User: The binder covers a largely helical face of the RiboL-PSP-HEPN domain-containing protein from Aphanizomenonaceae, where aromatic and aliphatic side chains lie among charged ones.

The target sequence is: MQSEWSKYLCILVSGFLEESLRVLLEKYCQNKASPNIQKFVIKQIDNITNCKTEKIKRILGEFSPTWESEFSQKIHEQSKIDGEIKNSIDSVIDNRHKIAHGKSVGMSYSRVSNWYENVKQAVGILEEIIK

The starting binder, a 70-residue minibinder, is: MSEELKEALENAFKQLFELAKRKGSKEGSEETYILWKKALDEFVDTVSDNVTDEEVEEVFEKVFEEFEKQ

Predicted structure:
């Protein structure tokens, strides 16, 4: 049997990334915007999904071009192996899509836990940027 | 695996299932991702001890079936 718990863990890691981004943007909006603008922005971010690296950058850029460039720079600088953080973000989302469509995936705990470690770094970067 | 480790793993899965359910219910708060990270960190710490994939899968199936009955 393929490891079902590792597939479930992959889904949870992708959800953690998406929820982190949504919450950080919502908190920023609550601290900075008037109530009517808050309502509009929160509606726009309510269904953030499929957060591959390029989509995260686009969302950040809609708030601030500085946030977009800082995110790009920091995920590059903090990658121990070239592109490691970017590739982990993109891999967890790509594999989440395969699982959701019933496709066969070669999933191991060591792959998913490595993706999670890098996703944690990415969320830390988002926490630094979205103030 | 020891009974203490098995119980820790069961509790880790229960926490993760509950947090995923909350996100779907729109009861999320600004704390949700922090609690999610804590649950994932605790799970990773638990599994990093000497447990096999088969042992984890057995616990997963048990807890998942119990969760689905609720």
């Amino acid at each position: 049997m393929q490891s079902e718990w590792s597939k479930y863990l992959c889904i949870l890691v992708s959800g953690f990334l998406e929820e982190s981004l949504r919450v950080l943007l919502e908190k920023y909006c609550q601290n900075k915007a008037s109530p009517n603008i808050q309502k509009f922005v929160i509606k726009q971010i309510d269904n953030i999904t499929n957060c591959k690296t390029e989509k995260i950058k686009r969302i950040l850029g809609e708030f601030s071009p500085t946030w977009e460039s800082e995110f790009s720079q920091k995920i590059h600088e903090q990658s121990k192996i070239d592109g490691e953080i970017k590739n982990s973000i993109d891999s967890v989302i790509d594999n989440r899509h395969k699982i959701a469509h019933g496709k066969s995936v070669g999933m191991s705990y060591s792959r998913v836990s490595n993706w999670y470690e890098n996703v944690k770094q990415a969320v830390g970067i988002l926490e630094e940027i979205i103030k | 695996m020891s009974e203490e480790l098995k119980e820790a793993l069961e509790n880790a899965f229960k926490q993760l299932f509950e947090l995923a359910k909350r996100k779907g219910s729109k009861e999320g708060s600004e704390e949700t991702y922090i609690l999610w990270k804590k649950a994932l960190d605790e799970f990773v710490d638990t599994v990093s001890d000497n447990v096999t994939d088969e042992e984890v899968e057995e616990v997963f199936e048990k807890v998942f079936e119990e969760f689905e009955k609720q």

How does it sit on that face?

Model: Its first and third helices meet the target around Trp5 and Tyr8, while its second runs across the target's Phe16 and Tyr116. All structures and effects here come from structure prediction, with no binding measurements behind them. Each trial makes one or more swaps in the parent, the best binder so far.

User: The first trial is Y33R. The binder's Tyr33, in helix 2, lies against the target's Phe16, Glu19, Ser20, Val23, Leu24 and Val123 and hydrogen bonds to Glu127. What happens?

Model: The swap is predicted to be severely damaging, and the parent stays. No reliable pose emerges. Arginine could pair with glutamate, but in this setting it probably cannot replace the ring's broad packing.

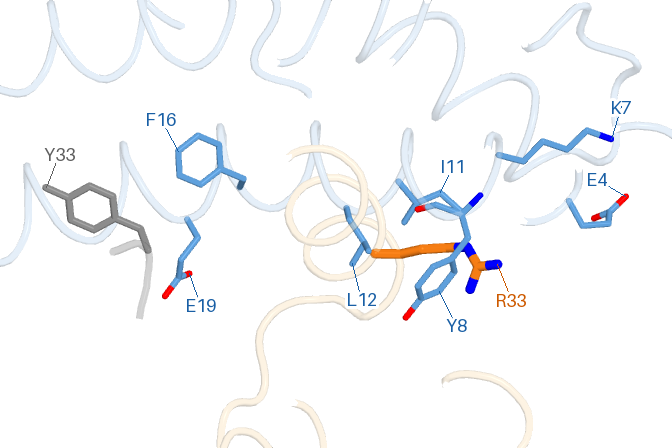
Y33R laid onto the parent's pose, with the old side chain gray, the new one orange and target residues, including Leu12, Phe16 and Glu19, blue. These views use one predicted model apiece and draw its polar contacts as dashes; the text counts only contacts that most of the models share.

User: What about K23F? Lys23, in binder helix 1, only grazes the target's Gly15, Glu18 and Glu19.

Model: It is predicted to be tolerated, with no real gain, so it is not kept. Phe23 finds no lasting contact, though the binder's Glu57 now touches the target's Ser3. The lysine apparently contributes little.

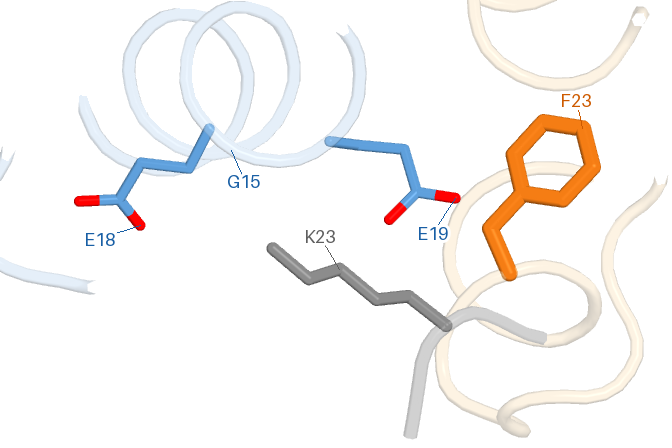
K23F with target Gly15, Glu18 and Glu19.

User: Take F17I, K37G and V44H together. The binder's Phe17 rests on target Tyr8, and its Val44 on target Tyr116. Its Lys37 contacts target Phe16 and Lys120, with a backbone hydrogen bond to Tyr116.

Model: Heavy damage is predicted, with no dependable pose, and the set is dropped. Glycine removes packing and can loosen a helix, but blame cannot be assigned to one swap.

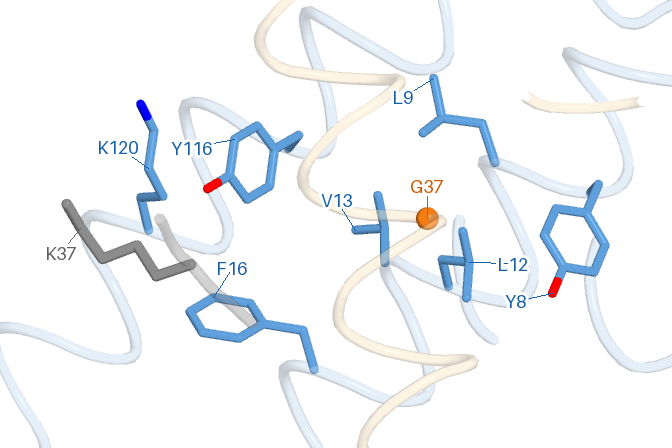
K37G laid onto the parent's pose, with target Phe16, Tyr116 and Lys120.

User: How does G28T fare? Gly28 sits in a binder loop and has no stable contact with the target.

Model: This is predicted to be advantageous, and it enters the parent. Thr28 hydrogen bonds to the target's Arg22. That bond may help, or threonine may simply make the loop less flexible.

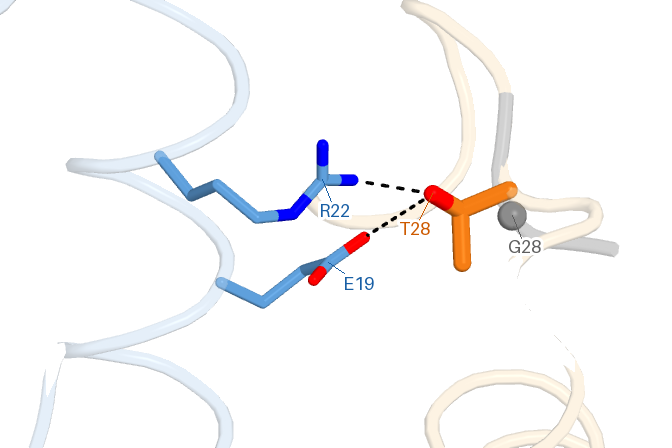
G28T with target Glu19 and Arg22.

User: And V44I, where the valine in binder helix 2 leans on the target's Tyr116?

Model: The prediction is that it is tolerated, leaving the parent unchanged. Ile44 reaches both Tyr109 and Tyr116 on the target, so a slightly larger hydrophobic group seems to fit. Meanwhile, binder Lys23 loses touch with target Gly15, and binder Thr28 loses its bond to target Arg22, perhaps offsetting any gain.

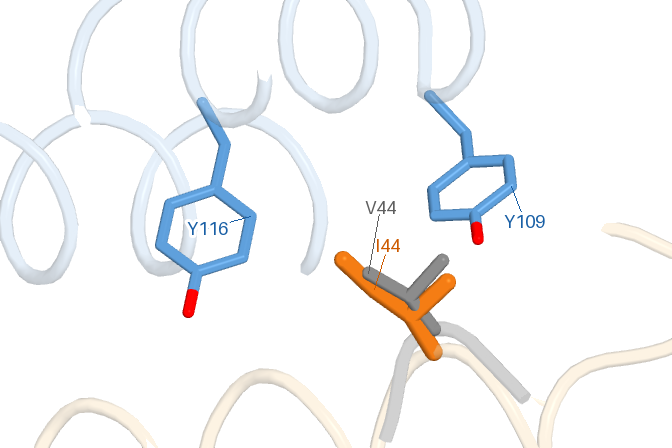
V44I with target Tyr109 and Tyr116.

User: In A20Q, the starting point is an alanine in binder helix 1 that just brushes the target's Tyr8 and Leu12.

Model: The swap is predicted to be advantageous and is carried forward. Gln20 settles against the target's Leu12. Its methylene groups probably fill space that alanine leaves open.

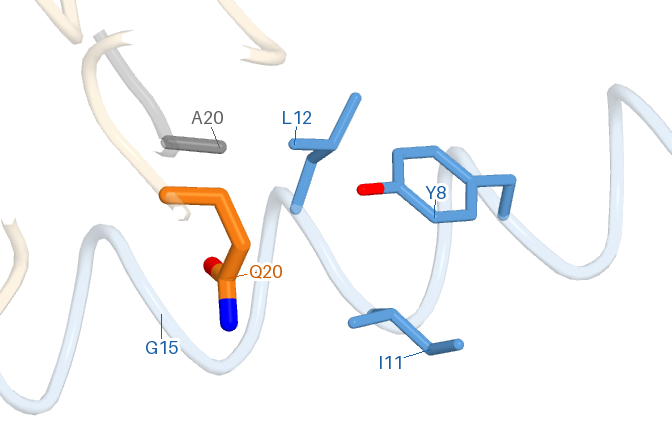
A20Q with target Tyr8, Ile11, Leu12 and Gly15.

User: What does V44D do to the valine that meets the target's Tyr116?

Model: It is predicted to be very damaging and is discarded. The binder adopts a different pose, with Asp44 only skimming the target's Ser113 and Glu117. Since isoleucine fits here, the likely problem is placing a charge against an aromatic surface.

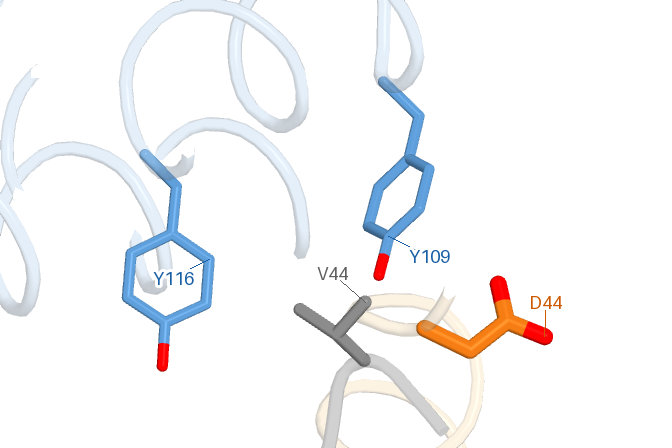
V44D with target Tyr109 and Tyr116.

User: Consider V56T. Val56, in binder helix 3, sits against the target's Trp5.

Model: A strongly damaging effect is predicted, so valine stays. Thr56 still touches the target's Trp5, and the binder's Phe13 gains contact with that ring, so the contacts do not explain the loss. A hydroxyl may be costly in this nonpolar spot.

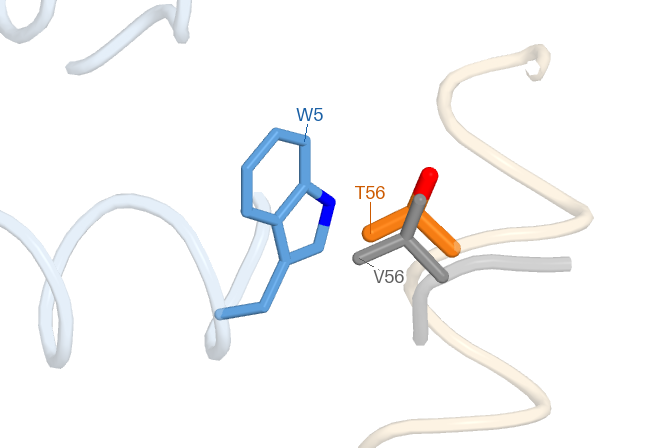
V56T with target Trp5.

User: Now combine F13W, W36M and E57Q. The binder's Phe13 only brushes target Trp5 in this parent. Its Trp36 covers target Leu12, Gly15, Phe16 and Glu19, hydrogen bonding to the Leu12 backbone. Its Glu57 contacts target Glu4 and Trp5 and hydrogen bonds to their backbone.

Model: Together they are predicted to be advantageous, and all three join the parent. Trp13 spans the target's Trp5, Tyr8 and Leu9, Met36 keeps only target Phe16, and Gln57 preserves the backbone bonds. Binder Leu40 gains target Leu12, while binder Lys23 loses its packing on target Gly15 and Glu18 and its salt bridge to the latter. Wider aromatic packing or less negative charge beside the target's Glu4 could help, but no swap is isolated.

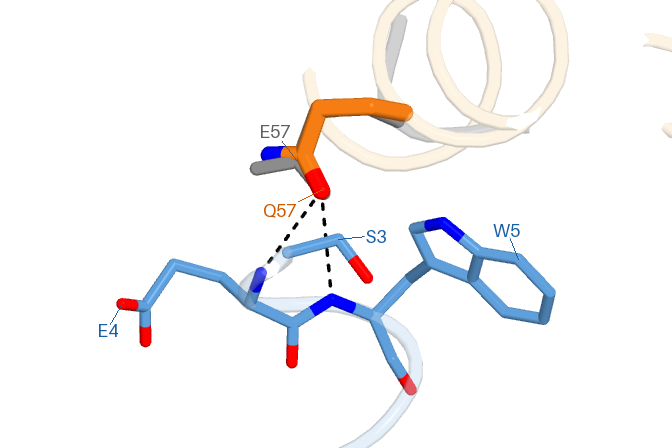
E57Q with target Ser3, Glu4 and Trp5.

User: What of L16F, D53S and F60Y? The binder's Leu16 meets target Leu12. Its Asp53 hydrogen bonds to target Ser3 and Trp5 and lies against the latter. Its Phe60 contacts target Glu4, Trp5 and Tyr8.

Model: The combination is predicted to be badly damaging and is not kept. No trustworthy pose is found. Crowding by the larger side chains or loss of the aspartate's bonds could be responsible, but these cannot be separated.

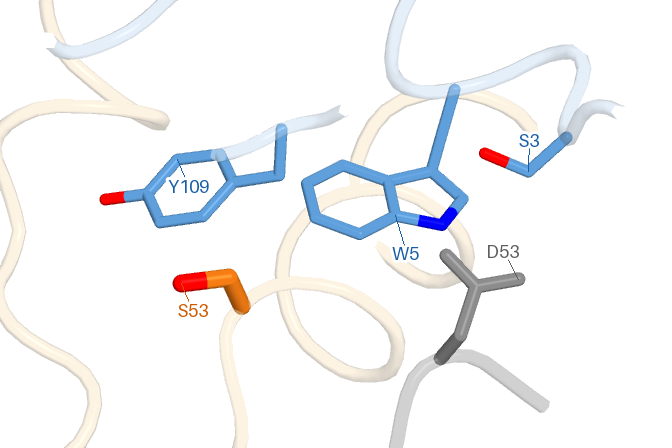
D53S laid onto the parent's pose, with target Ser3, Trp5 and Tyr109.

User: Suppose Y33R is made in the current parent, where Tyr33 still covers the target patch from Phe16 to Val123 and bonds to Glu127.

Model: Again it is predicted to be severely damaging, and tyrosine stays. The pose cannot be determined with confidence, suggesting that the swaps gathered so far do not make up for losing the ring.

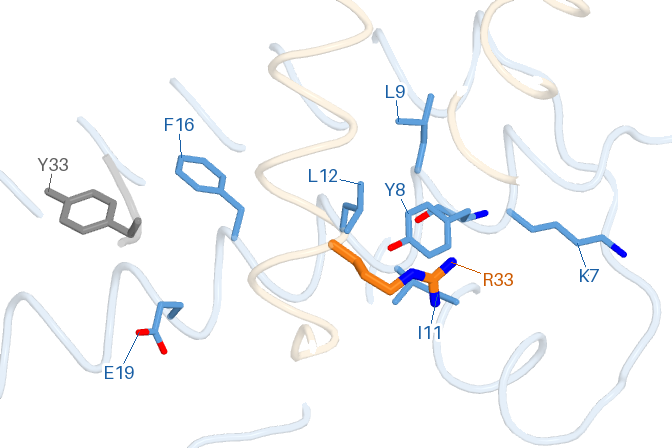
Y33R laid onto the parent's pose, with target Tyr8, Leu12, Phe16 and Glu19.

User: How about E30Q? Glu30, in binder helix 2, lightly touches the target's Val23 and Lys27.

Model: This one is predicted to be tolerated but no better, and the parent stands. The new glutamine hydrogen bonds to the target's own Gln30. At the rim, such a bond probably gains little over bonding to water.

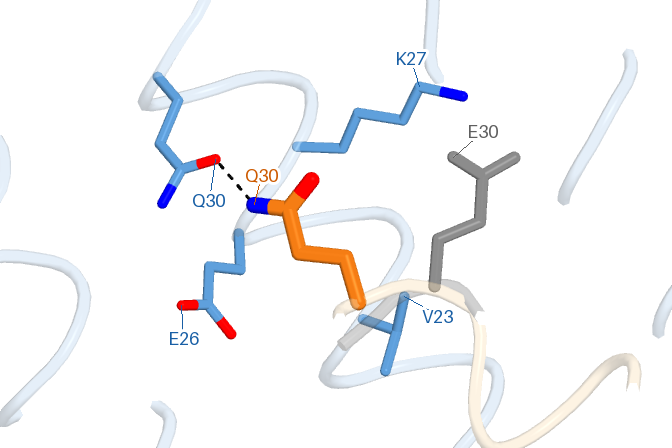
E30Q with target Val23, Glu26, Lys27 and Gln30.

User: Put K23F, V44I and V56T together. The binder's Lys23 grazes target Gly15, its Val44 meets target Tyr116, and its Val56 meets target Trp5.

Model: The damage is predicted to be large, so none is adopted. Phe23 lies on the target's Gly15, Phe16 and Glu19, Ile44 reaches target Tyr109 and Tyr116, and the binder's Gly24 backbone bonds to target Glu19. However, Thr56 has no lasting contact, and hydrogen bonds vanish from binder Asp53 to target Trp5 and from binder Gln57 to the target's Glu4 backbone. V56T is the likeliest cause, being the only one of these predicted to be damaging alone in earlier parents.

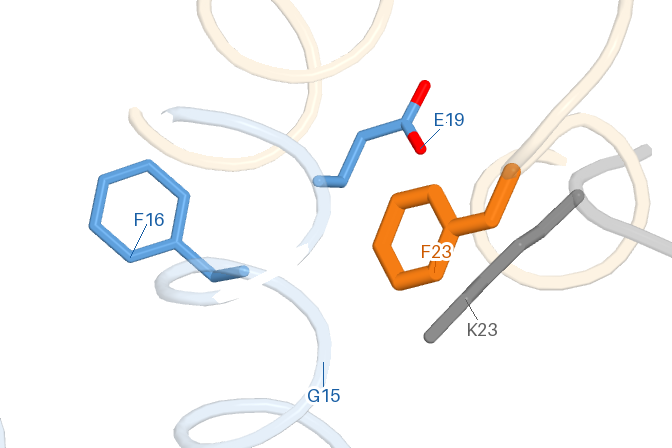
K23F with target Gly15, Phe16 and Glu19.

User: What follows from K23R, V47Q and D53S? The binder's Lys23 is close to target Gly15, its Val47 rests on target Tyr109, and its Asp53 bonds to target Ser3 and Trp5.

Model: They are predicted to be highly damaging, yield no reliable pose and are dropped. Both sets containing D53S fare badly, which casts suspicion on it without isolating it. A polar glutamine against the target's Tyr109 could also be at fault.

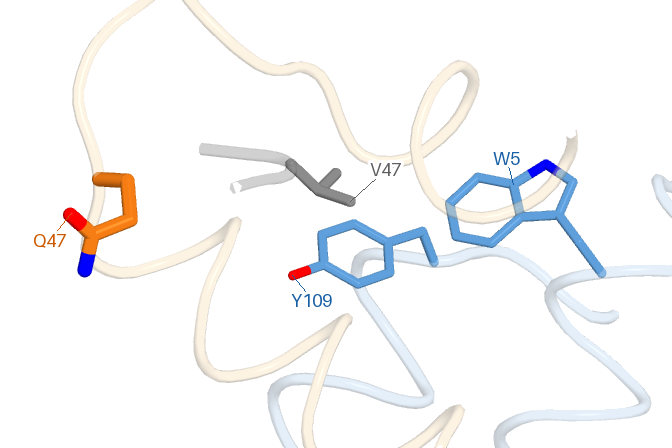
V47Q laid onto the parent's pose, with target Trp5 and Tyr109.

User: And K23F, Y33R and V63A? The binder's Lys23 grazes target Gly15, its Tyr33 covers the patch beside target Glu127, and its Val63, in helix 3, makes no regular target contact.

Model: This set is predicted to be tolerated, about level with the parent, which is retained. Arg33 lies along the target's Ser20, Val23 and Leu24 and forms a salt bridge with Glu127. Phe23 contacts target Gly15 and Glu19, while Ala63 stays off the interface. Binder Thr28 gains hydrogen bonds to target Glu19 and Arg22, and binder Trp13 loses target Leu9. Phe23 may replace some of the tyrosine's packing near the target's Glu19, though V63A could also contribute. Arginine's effect here seems to depend on the accompanying swaps.

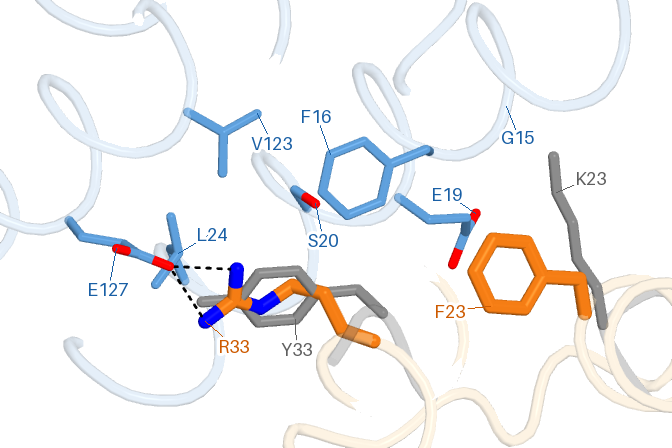
Y33R and K23F with target Gly15, Glu19, Ser20, Leu24 and Glu127.

User: What does F17I do alone? Phe17, in binder helix 1, rests on the target's Tyr8.

Model: It is predicted to be damaging, though not drastically, and phenylalanine stays. Ile17 still touches target Tyr8, but binder Trp13 loses target Leu9 and binder Leu40 loses target Leu12. Binder Lys23 and Met36 gain target Gly15, and Met36 also reaches target Glu19. The ring may hold the neighboring packing in place better than a branched chain does.

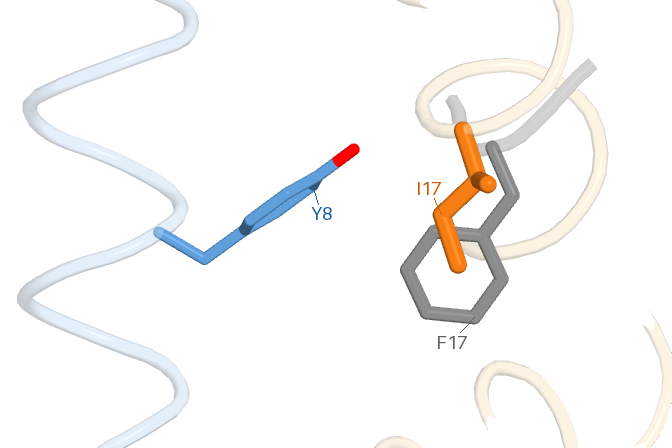
F17I with target Tyr8.

User: Consider F43Y. Phe43, in binder helix 2, nestles against the target's Trp5 and Leu9.

Model: The swap is predicted to be severely damaging and is not kept. No credible pose results. The added hydroxyl probably lacks room or a bonding partner in this hydrophobic site.

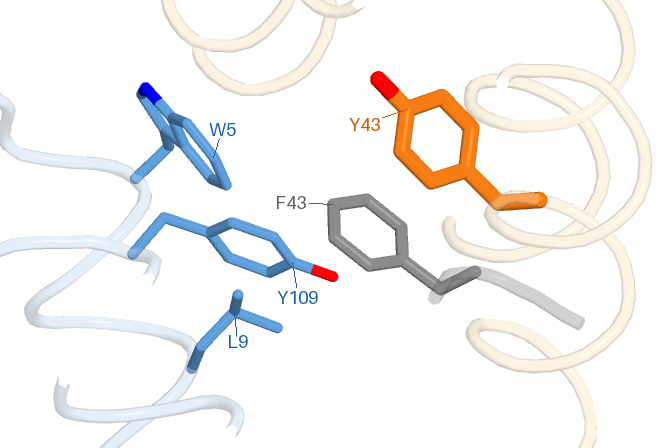
F43Y laid onto the parent's pose, with target Trp5, Leu9 and Tyr109.

User: Which design comes out best overall?

Model: The one carrying F13W, A20Q, G28T, W36M and E57Q. It is predicted to be far better than the start, with a confidently modelled interface, although Thr28 is not among its steady contacts.

Its sequence is: MSEELKEALENAWKQLFELQKRKGSKETSEETYILMKKALDEFVDTVSDNVTDEEVQEVFEKVFEEFEKQ

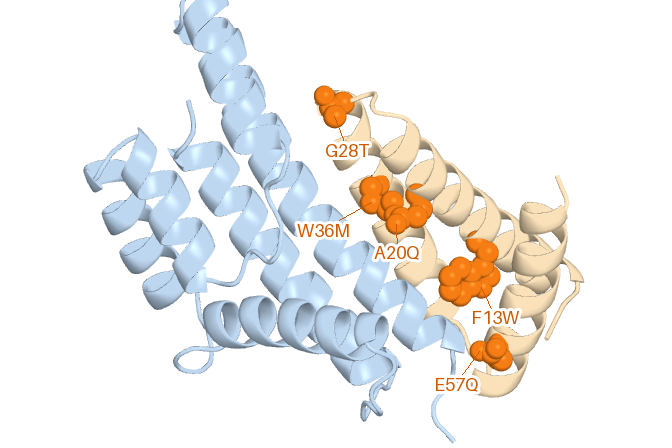
The final complex, with the target pale blue, the binder pale orange and side chains that differ from the start as orange spheres.

User: So what does this target want from a binder?

Model: The predictions favor close hydrophobic cover of the target's Trp5, Tyr8 and Leu9, supplied by the binder's Trp13, Phe17, Phe43, Val56 and Phe60. Binder Asp53 and Gln57 add hydrogen bonds around target Trp5. Leu16, Gln20, Met36 and Leu40 of the binder cover the target's Leu12 and Phe16.

The target's Tyr116 is met by a small aliphatic side chain at binder position 44, valine or isoleucine, and by binder Lys37 and Asp41, the latter also pairing with target Lys120. Binder Val47 covers target Tyr109. At binder position 33, tyrosine is favored for combining broad packing with a bond to target Glu127, while arginine is tolerated only alongside other swaps.

The predictions argue against a hydroxyl at binder position 43 or 56, a negative charge at 44 and trading the ring at 17 for isoleucine. Binder positions 23 and 30 look more permissive, but extra contacts there bring no predicted gain.